Engineer: The target is proteinase inhibitor I13 (potato inhibitor I) from Handroanthus impetiginosus: MKNQTQILKSPMETIKHNNLRMPTQGLCEGKQSWPELVGYCGGIAVKIIEKESPGTHAIIVPPDQKNLPLNFVCGRVFVLVDEKGIVERIPIMG

The starting nanobody, numbered sequentially, is: EVQLVESGGGLVQTGGSLRLSCTASGSISRFGRMGWYRQVPGTQYELVAGIWDSDRTGYEDSVKGRFTISRDNAKNTLYLQMNSLKPEDTGMYYCAGVDRRSGAISWGQGTQVTVSS

Computed backbone of the complex, before any changes:
Amino acid sequence: MKNQTQILKSPMETIKHNNLRMPTQGLCEGKQSWPELVGYCGGIAVKIIEKESPGTHAIIVPPDQKNLPLNFVCGRVFVLVDEKGIVERIPIMG
Amino acid sequence: EVQLVESGGGLVQTGGSLRLSCTASGSISRFGRMGWYRQVPGTQYELVAGIWDSDRTGYEDSVKGRFTISRDNAKNTLYLQMNSLKPEDTGMYYCAGVDRRSGAISWGQGTQVTVSS
């Protein structure tokens, strides 16, 4: 069984009292922001995000949804759209 | 680099109110989302409330209905209105912002909130 002599301790275990446990987008791999997608149809933007960053899930947020999940999650991107379904804010990971 | 500075903490009795402010050295409109975190001594940091640049918000369950996050872009300031305070709200409160173009995170130094019974 064995293992891993602690060499594989994740940075998350060692950073509980450091800034790295707070919204640490510097620890998520890959692209963090899609400024170029403002003005796209939301469905198209979702496809572009997921194609460019495999394993990332883009979630359309309609204008009448006033609350979002509070937590920060690597691999999640909220795509905020207006009443016409057009991306209105820069999508960012988290 | 944008610096965030919290203020408005203090000692208050149970049931009281405080309004925290977080002022940025640059424009807070650069942040795609901002939030307030707290650390209760001996615990991990907890995200208490968040606001996105679309003004959508989110709250931790234990503060819903008591805390309100808001921002004033003209004053480059994020606020946390805390009402009906309880001793379990005691902690160091930090604001943070996520740059909308880069995803980089800025943190403040914190302001202490102490709620006495």
């Amino acid at each position: 069984m064995k293992n891993q002599t602690q060499i594989l301790k994740s940075p998350m275990e060692t950073i509980k009292h450091n800034n790295l446990r707070m919204p640490t987008q510097g620890l998520c791999e890959g692209k963090q922001s899609w400024p170029e997608l403002v003005g796209y149809c939301g469905g198209i933007a979702v496809k572009i995000i997921e194609k460019e960053s495999p394993g990332t899930h883009a979630i359309i947020v309609p204008p009448d949804q006033k609350n979002l999940p509070l937590n920060f999650v690597c691999g999640r991107v909220f795509v905020l759209v207006d009443e016409k379904g057009i991306v209105e804010r820069i999508p960012i990971m988290g | 680099e944008v610096q965030l500075v919290e203020s408005g903490g203090g000692l208050v009795q149970t049931g009281g109110s405080l309004r925290l402010s977080c002022t940025a050295s640059g424009s807070i409109s650069r942040f795609g989302r901002m939030g307030w975190y707290r650390q209760v001594p001996g615990t991990q940091y907890e995200l208490v409330a968040g606001i996105w640049d679309s003004d959508r918000t989110g709250y931790e369950d234990s503060v819903k209905g008591r805390f309100t996050i808001s921002r004033d872009n003209a004053k480059n300031t994020l606020y946390l209105q805390m009402n009906s305070l309880k001793p379990e709200d005691t902690g160091m409160y930090y604001c943070a912002g996520v740059d909308r173009r880069s995803g980089a995170i800025s943190w403040g130094q914190g302001t202490q909130v102490t709620v006495s019974s």

Analyst: All structures and effects on binding are a computer model's presumably reasonable guesses, not measurements.

Engineer: Following V98→I and R100→A in CDR3, how does the binder compare with the starting design?

Analyst: It is predicted to bind better and becomes the working design. The pose shifts, and position 98 trades target I92 for F72. Alanine at 100 keeps the backbone hydrogen bond to target S33 and the contact with I90, so these apparently don't need arginine. Neither substitution can be credited alone.

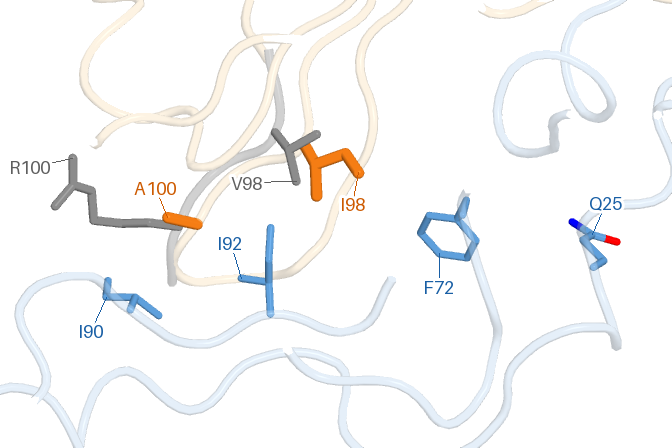
V98→I and R100→A near target Q25, F72, I90 and I92, with old side chains gray, new ones orange and target residues blue. In every panel, a dashed line is a polar contact in that particular model; a bond that most other predictions lack is treated as absent in the text.

Engineer: Is a variant with R33→N in CDR1 and D53→N in CDR2 going to bind worse?

Analyst: Yes, far worse in the prediction. Binder R33 hydrogen-bonds to the backbone of target L70, and binder D53 forms a salt bridge with target R89. Asparagine may be too short to replace arginine, but the variant has no reliable pose to inspect.

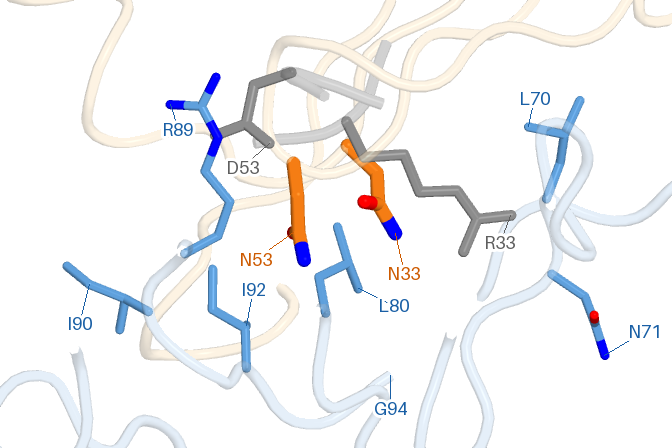
R33→N and D53→N near target L70, N71 and R89.

Engineer: How would you classify W52→V with D53→Q?

Analyst: Detrimental to predicted affinity. Binder W52 lies against target L68, F78 and I92, a hydrophobic patch that valine probably cannot cover. Position 53 also loses its charge, and the binder's placement is uncertain, so the cause stays open.

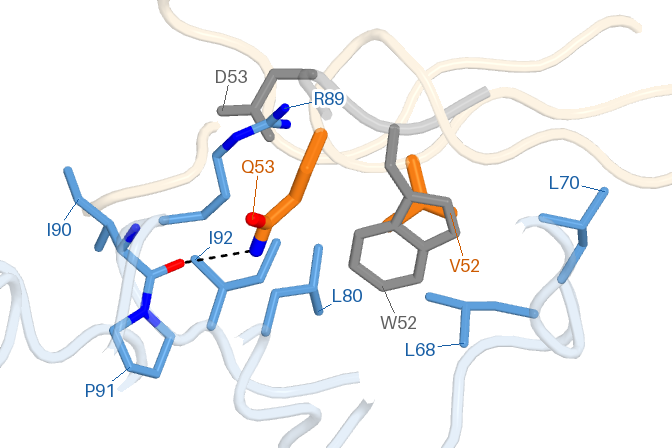
W52→V and D53→Q near target L68, R89 and I92.

Engineer: How does D53→G alone compare with the working design?

Analyst: It is predicted to bind better, and is carried forward. Glycine gives up the salt bridge and only grazes target L80 and R89. The binder shifts, losing some packing, but its D55 now pairs with target K66 and its I105 meets target M12. Glycine's flexibility may let CDR2 settle more favorably.

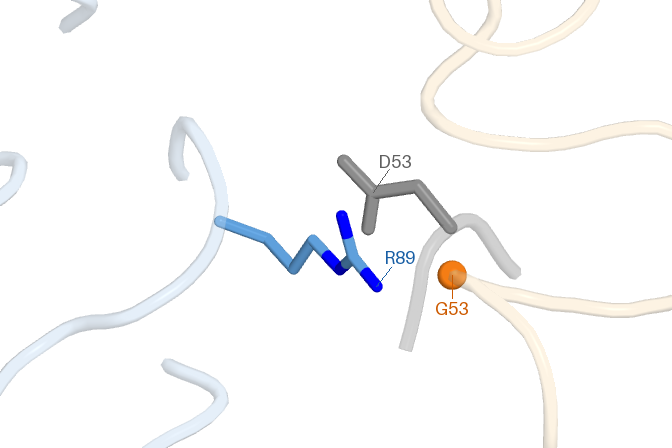
D53→G beside target R89.

Engineer: Will R33→A with G58→D weaken binding?

Analyst: Yes, greatly, according to the model, which cannot place this variant confidently. Alanine cannot make arginine's hydrogen bond to target L70, and aspartate puts a charge where glycine skims target L68 and L70. Either could hurt.

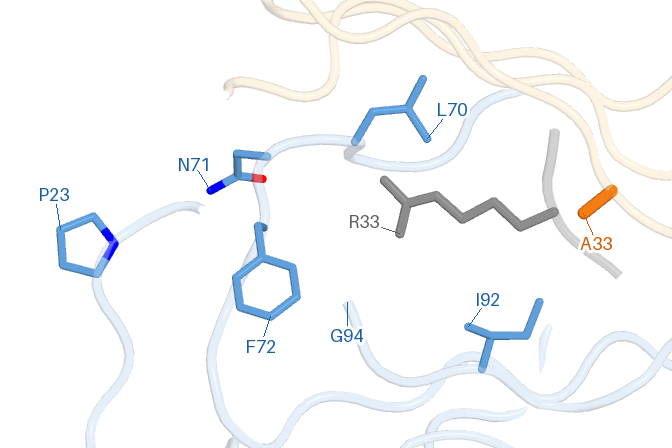
R33→A near target L70, N71 and F72.

Engineer: Is R33→L with I105→F enhancing, neutral or detrimental?

Analyst: Strongly detrimental to computed affinity. Leucine loses the hydrogen bond to target L70 and only brushes I92. In CDR3, isoleucine rests on target M12 and T24, whereas the bulkier phenylalanine hardly reaches Q25 in the shifted pose. Contacts gained elsewhere apparently don't compensate.

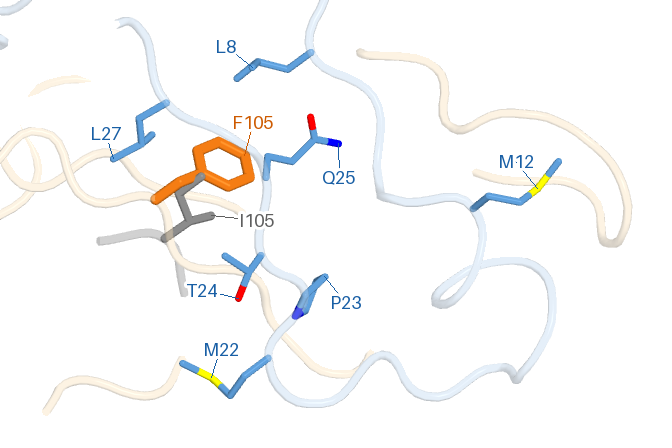
I105→F near target M12, T24 and Q25.

Engineer: Following S106→Q in CDR3, how does the binder compare?

Analyst: It is expected to bind comparably, so serine stays. Neither side chain holds a lasting contact with the target, which may explain the tolerance, although the pose moves and contacts change elsewhere.

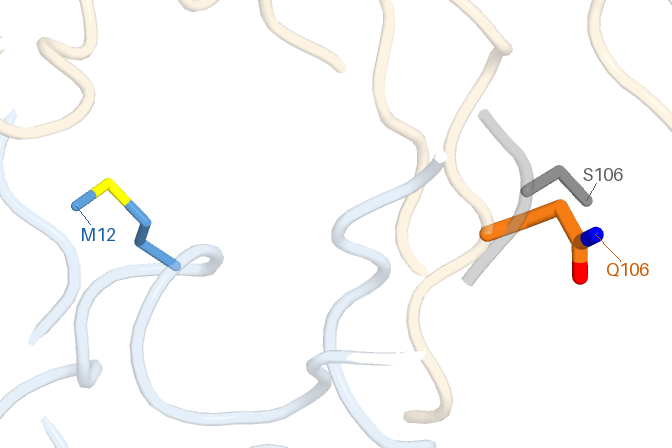
S106→Q with target M12.

Engineer: Is the variant with G58→R and Y59→S in CDR2 going to bind worse?

Analyst: Yes, worse as modelled. Arginine settles against target L70, while serine loses tyrosine's light touch there. The binder shifts and gains some packing, but loses the hydrogen bonds from its R33 to target L70 and its T57 to target K66, plus its R56 salt bridge to target E88. That looks like a poor trade.

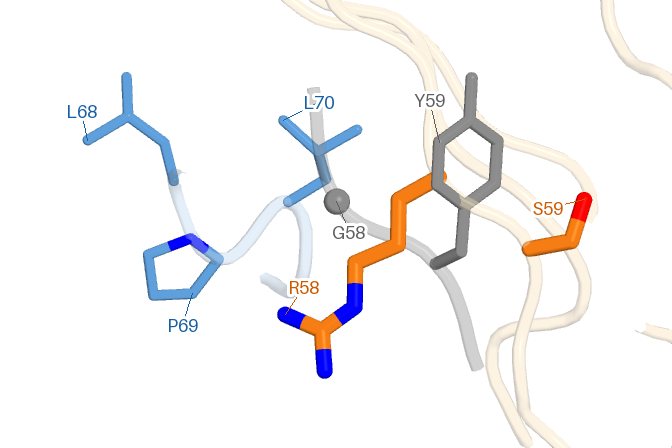
G58→R and Y59→S near target L68, P69 and L70.

Engineer: How would you classify R33→M by itself?

Analyst: Strongly detrimental in the prediction. Methionine is long and flexible, but cannot donate a side-chain hydrogen bond to the backbone of target L70, and only grazes P23 and I92. This round isolates position 33 and suggests that arginine's polar tip matters, consistent with the earlier replacements.

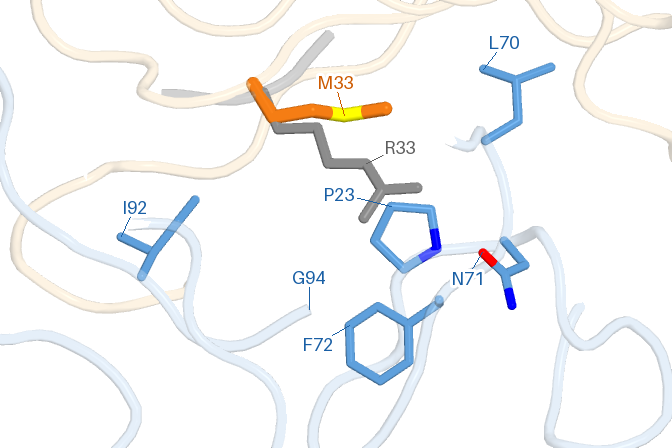
R33→M near target P23, L70 and I92.

Engineer: How does G50→E in CDR2 compare with the working design?

Analyst: Its predicted binding is far worse, with no dependable pose. Binder G50 just touches target L70, so there is probably little room for a charged side chain against that leucine.

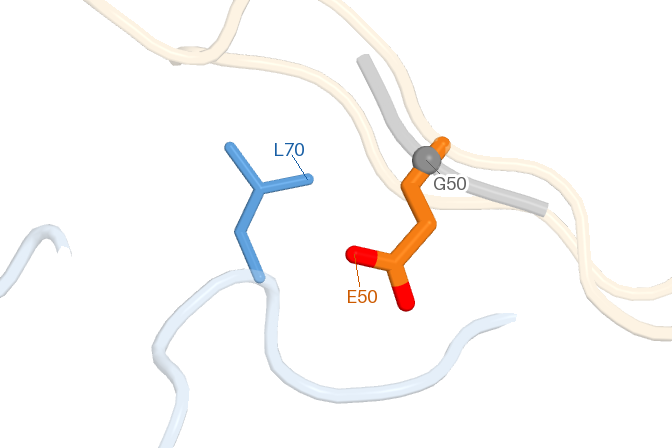
G50→E beside target L70.

Engineer: Will D55→G bind worse?

Analyst: Yes, it is expected to bind far worse. Binder D55 lies against target K66 and forms a salt bridge that glycine cannot make. Losing it is a plausible cause, as is a looser loop, but no trustworthy pose emerges to show which.

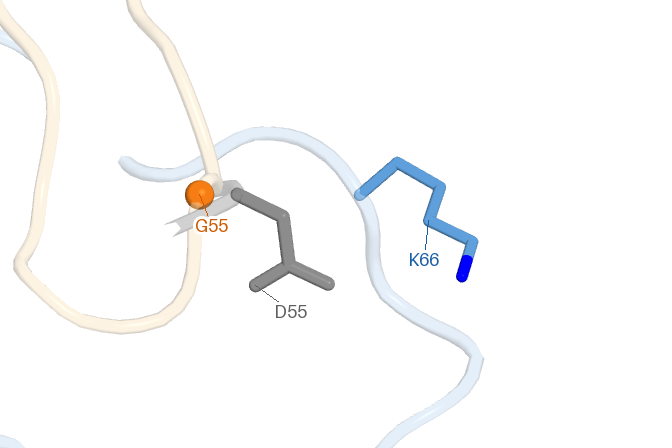
D55→G beside target K66.

Engineer: What is the effect of G103→M in CDR3?

Analyst: It strongly enhances predicted affinity and joins the working design. Glycine has no stable contact, while methionine reaches target Q32, S33 and I92. Its flexible, nonpolar side chain probably covers unused surface, outweighing the contact between binder I105 and target M12 that is lost as the pose adjusts.

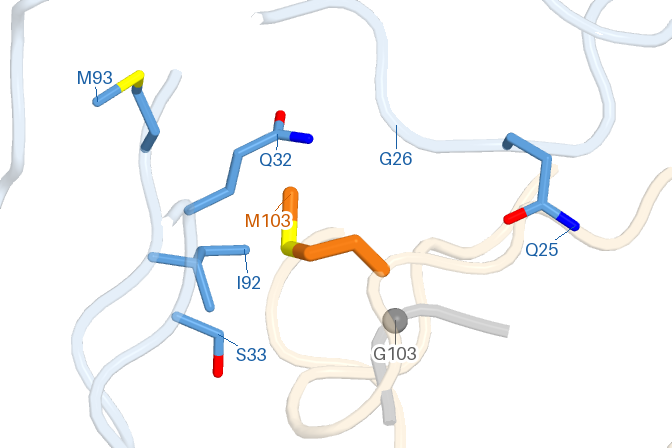
G103→M near target Q32, S33 and I92.

Engineer: Following S54→G and M103→G, how does the binder compare?

Analyst: It binds far worse in the model. Position 54 only skims target R89 either way. Glycine at 103 gives up methionine's packing for faint contact with target Q25 and G26. Given the previous round, that reversal probably explains much of the drop.

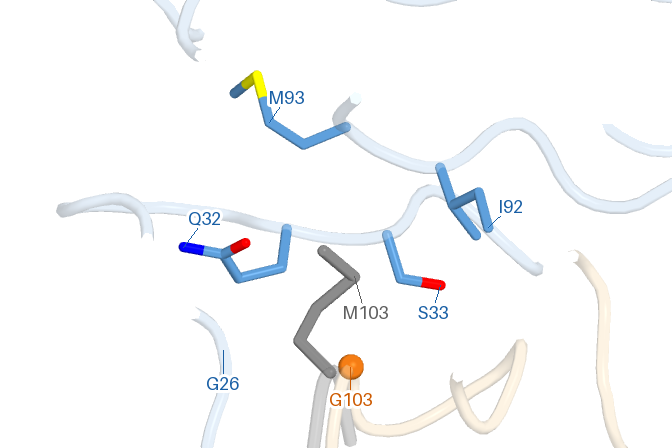
M103→G near target G26, Q32, S33 and I92.

Engineer: Is R33→Y with R56→Q going to weaken binding?

Analyst: Yes, the predicted loss is large. In the working design, binder R33 hydrogen-bonds to the backbone of target L70 and N71 and leans on F72; tyrosine meets target M22 instead. Binder R56 bonds to the backbone of target V61 and P62, pairs with E88 and lies along K66, L68 and L80; glutamine keeps only L68. Both changes may contribute.

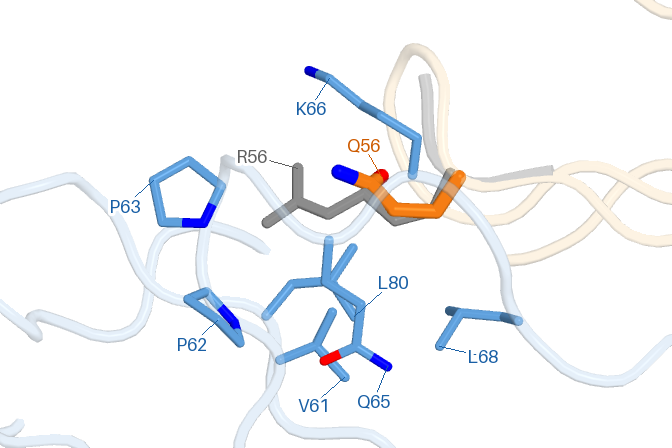
R56→Q near target V61, P62, K66, L68 and L80.

Engineer: And R56→H: enhancing, neutral or detrimental?

Analyst: Neutral as computed, so arginine stays. Histidine loses the salt bridge to target E88, but nestles against V61, P63, L68 and L80 and hydrogen-bonds to the backbone of Q65. Packing with a hydrogen bond may be enough here.

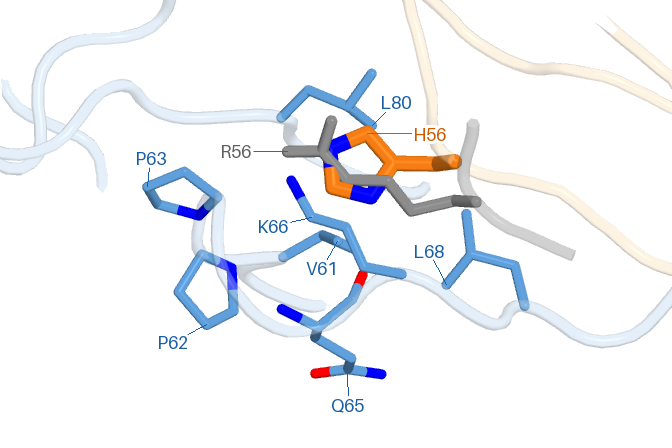
R56→H near target V61, P63, Q65, L68 and L80.

Engineer: How does T57→M compare with the working design?

Analyst: Predicted binding is comparable, and threonine stays. Although the pose shifts, either residue hydrogen-bonds to target K66 and L68 backbone to backbone, which probably makes the side chain less important.

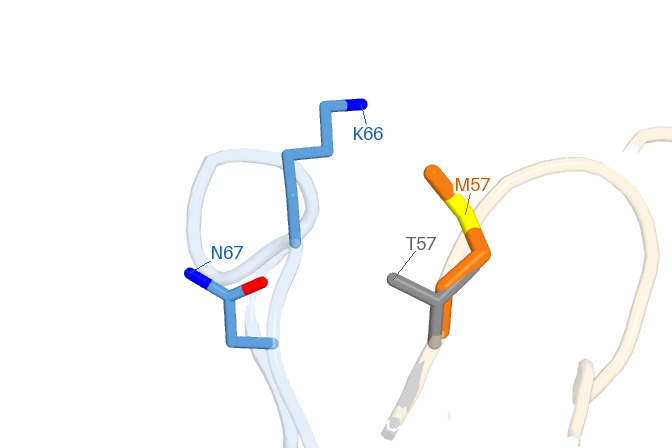
T57→M near target K66 and N67.

Engineer: Will G53→E with M103→Q bind worse?

Analyst: Yes, far worse by prediction. Glutamate restores a salt bridge to target R89, but the one from binder D55 to target K66 disappears. The more polar glutamine at 103 keeps target Q32 and loses S33 and I92. The effects of these substitutions cannot be separated.

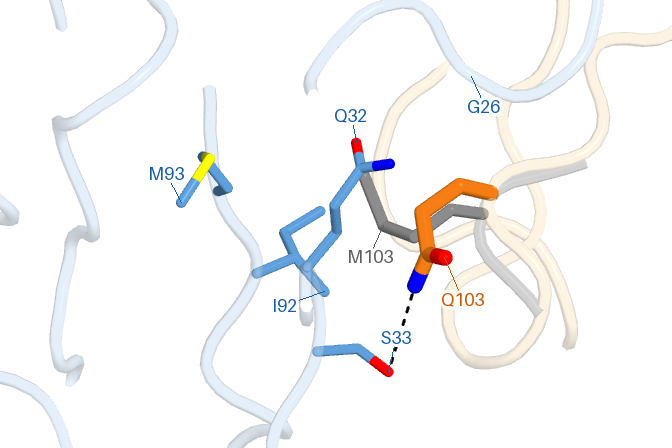
M103→Q near target Q32, S33 and I92.

Engineer: Which design is best overall?

Analyst: The one carrying D53→G, V98→I, R100→A and G103→M. It is predicted to bind far better than the start, with a confidently modelled interface: EVQLVESGGGLVQTGGSLRLSCTASGSISRFGRMGWYRQVPGTQYELVAGIWGSDRTGYEDSVKGRFTISRDNAKNTLYLQMNSLKPEDTGMYYCAGIDARSMAISWGQGTQVTVSS

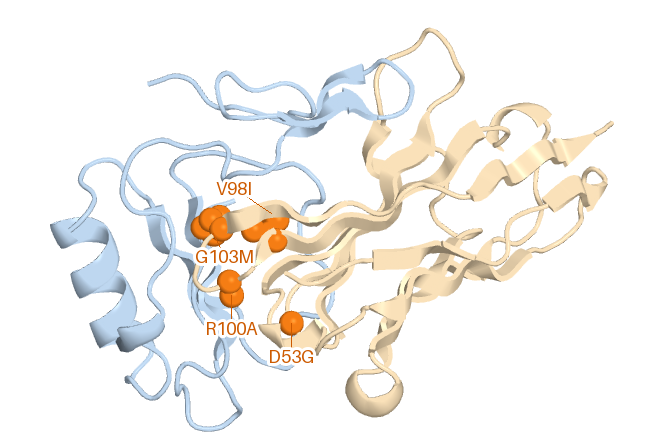
The final complex, with the target pale blue, the binder pale orange and side chains that differ from the start as orange spheres.

Engineer: What does this target want from a binder?

Analyst: The predictions favor gripping the target's loop from K66 to F72. That means arginine at binder position 33 to hydrogen-bond to its backbone, aspartate at 55 to pair with target K66, and backbone pairing at 57. Binder position 56 suits a side chain that both packs and hydrogen-bonds, such as arginine or histidine, and 52 probably suits a large aromatic, though it is never changed alone. In CDR3, they favor methionine at 103, against target Q32, S33 and I92.

They also favor glycine at binder positions 50 and 53 and, less certainly, 58. They argue against replacing binder R33, crowding target L70 with new charged side chains, or pursuing a salt bridge from position 53 to target R89.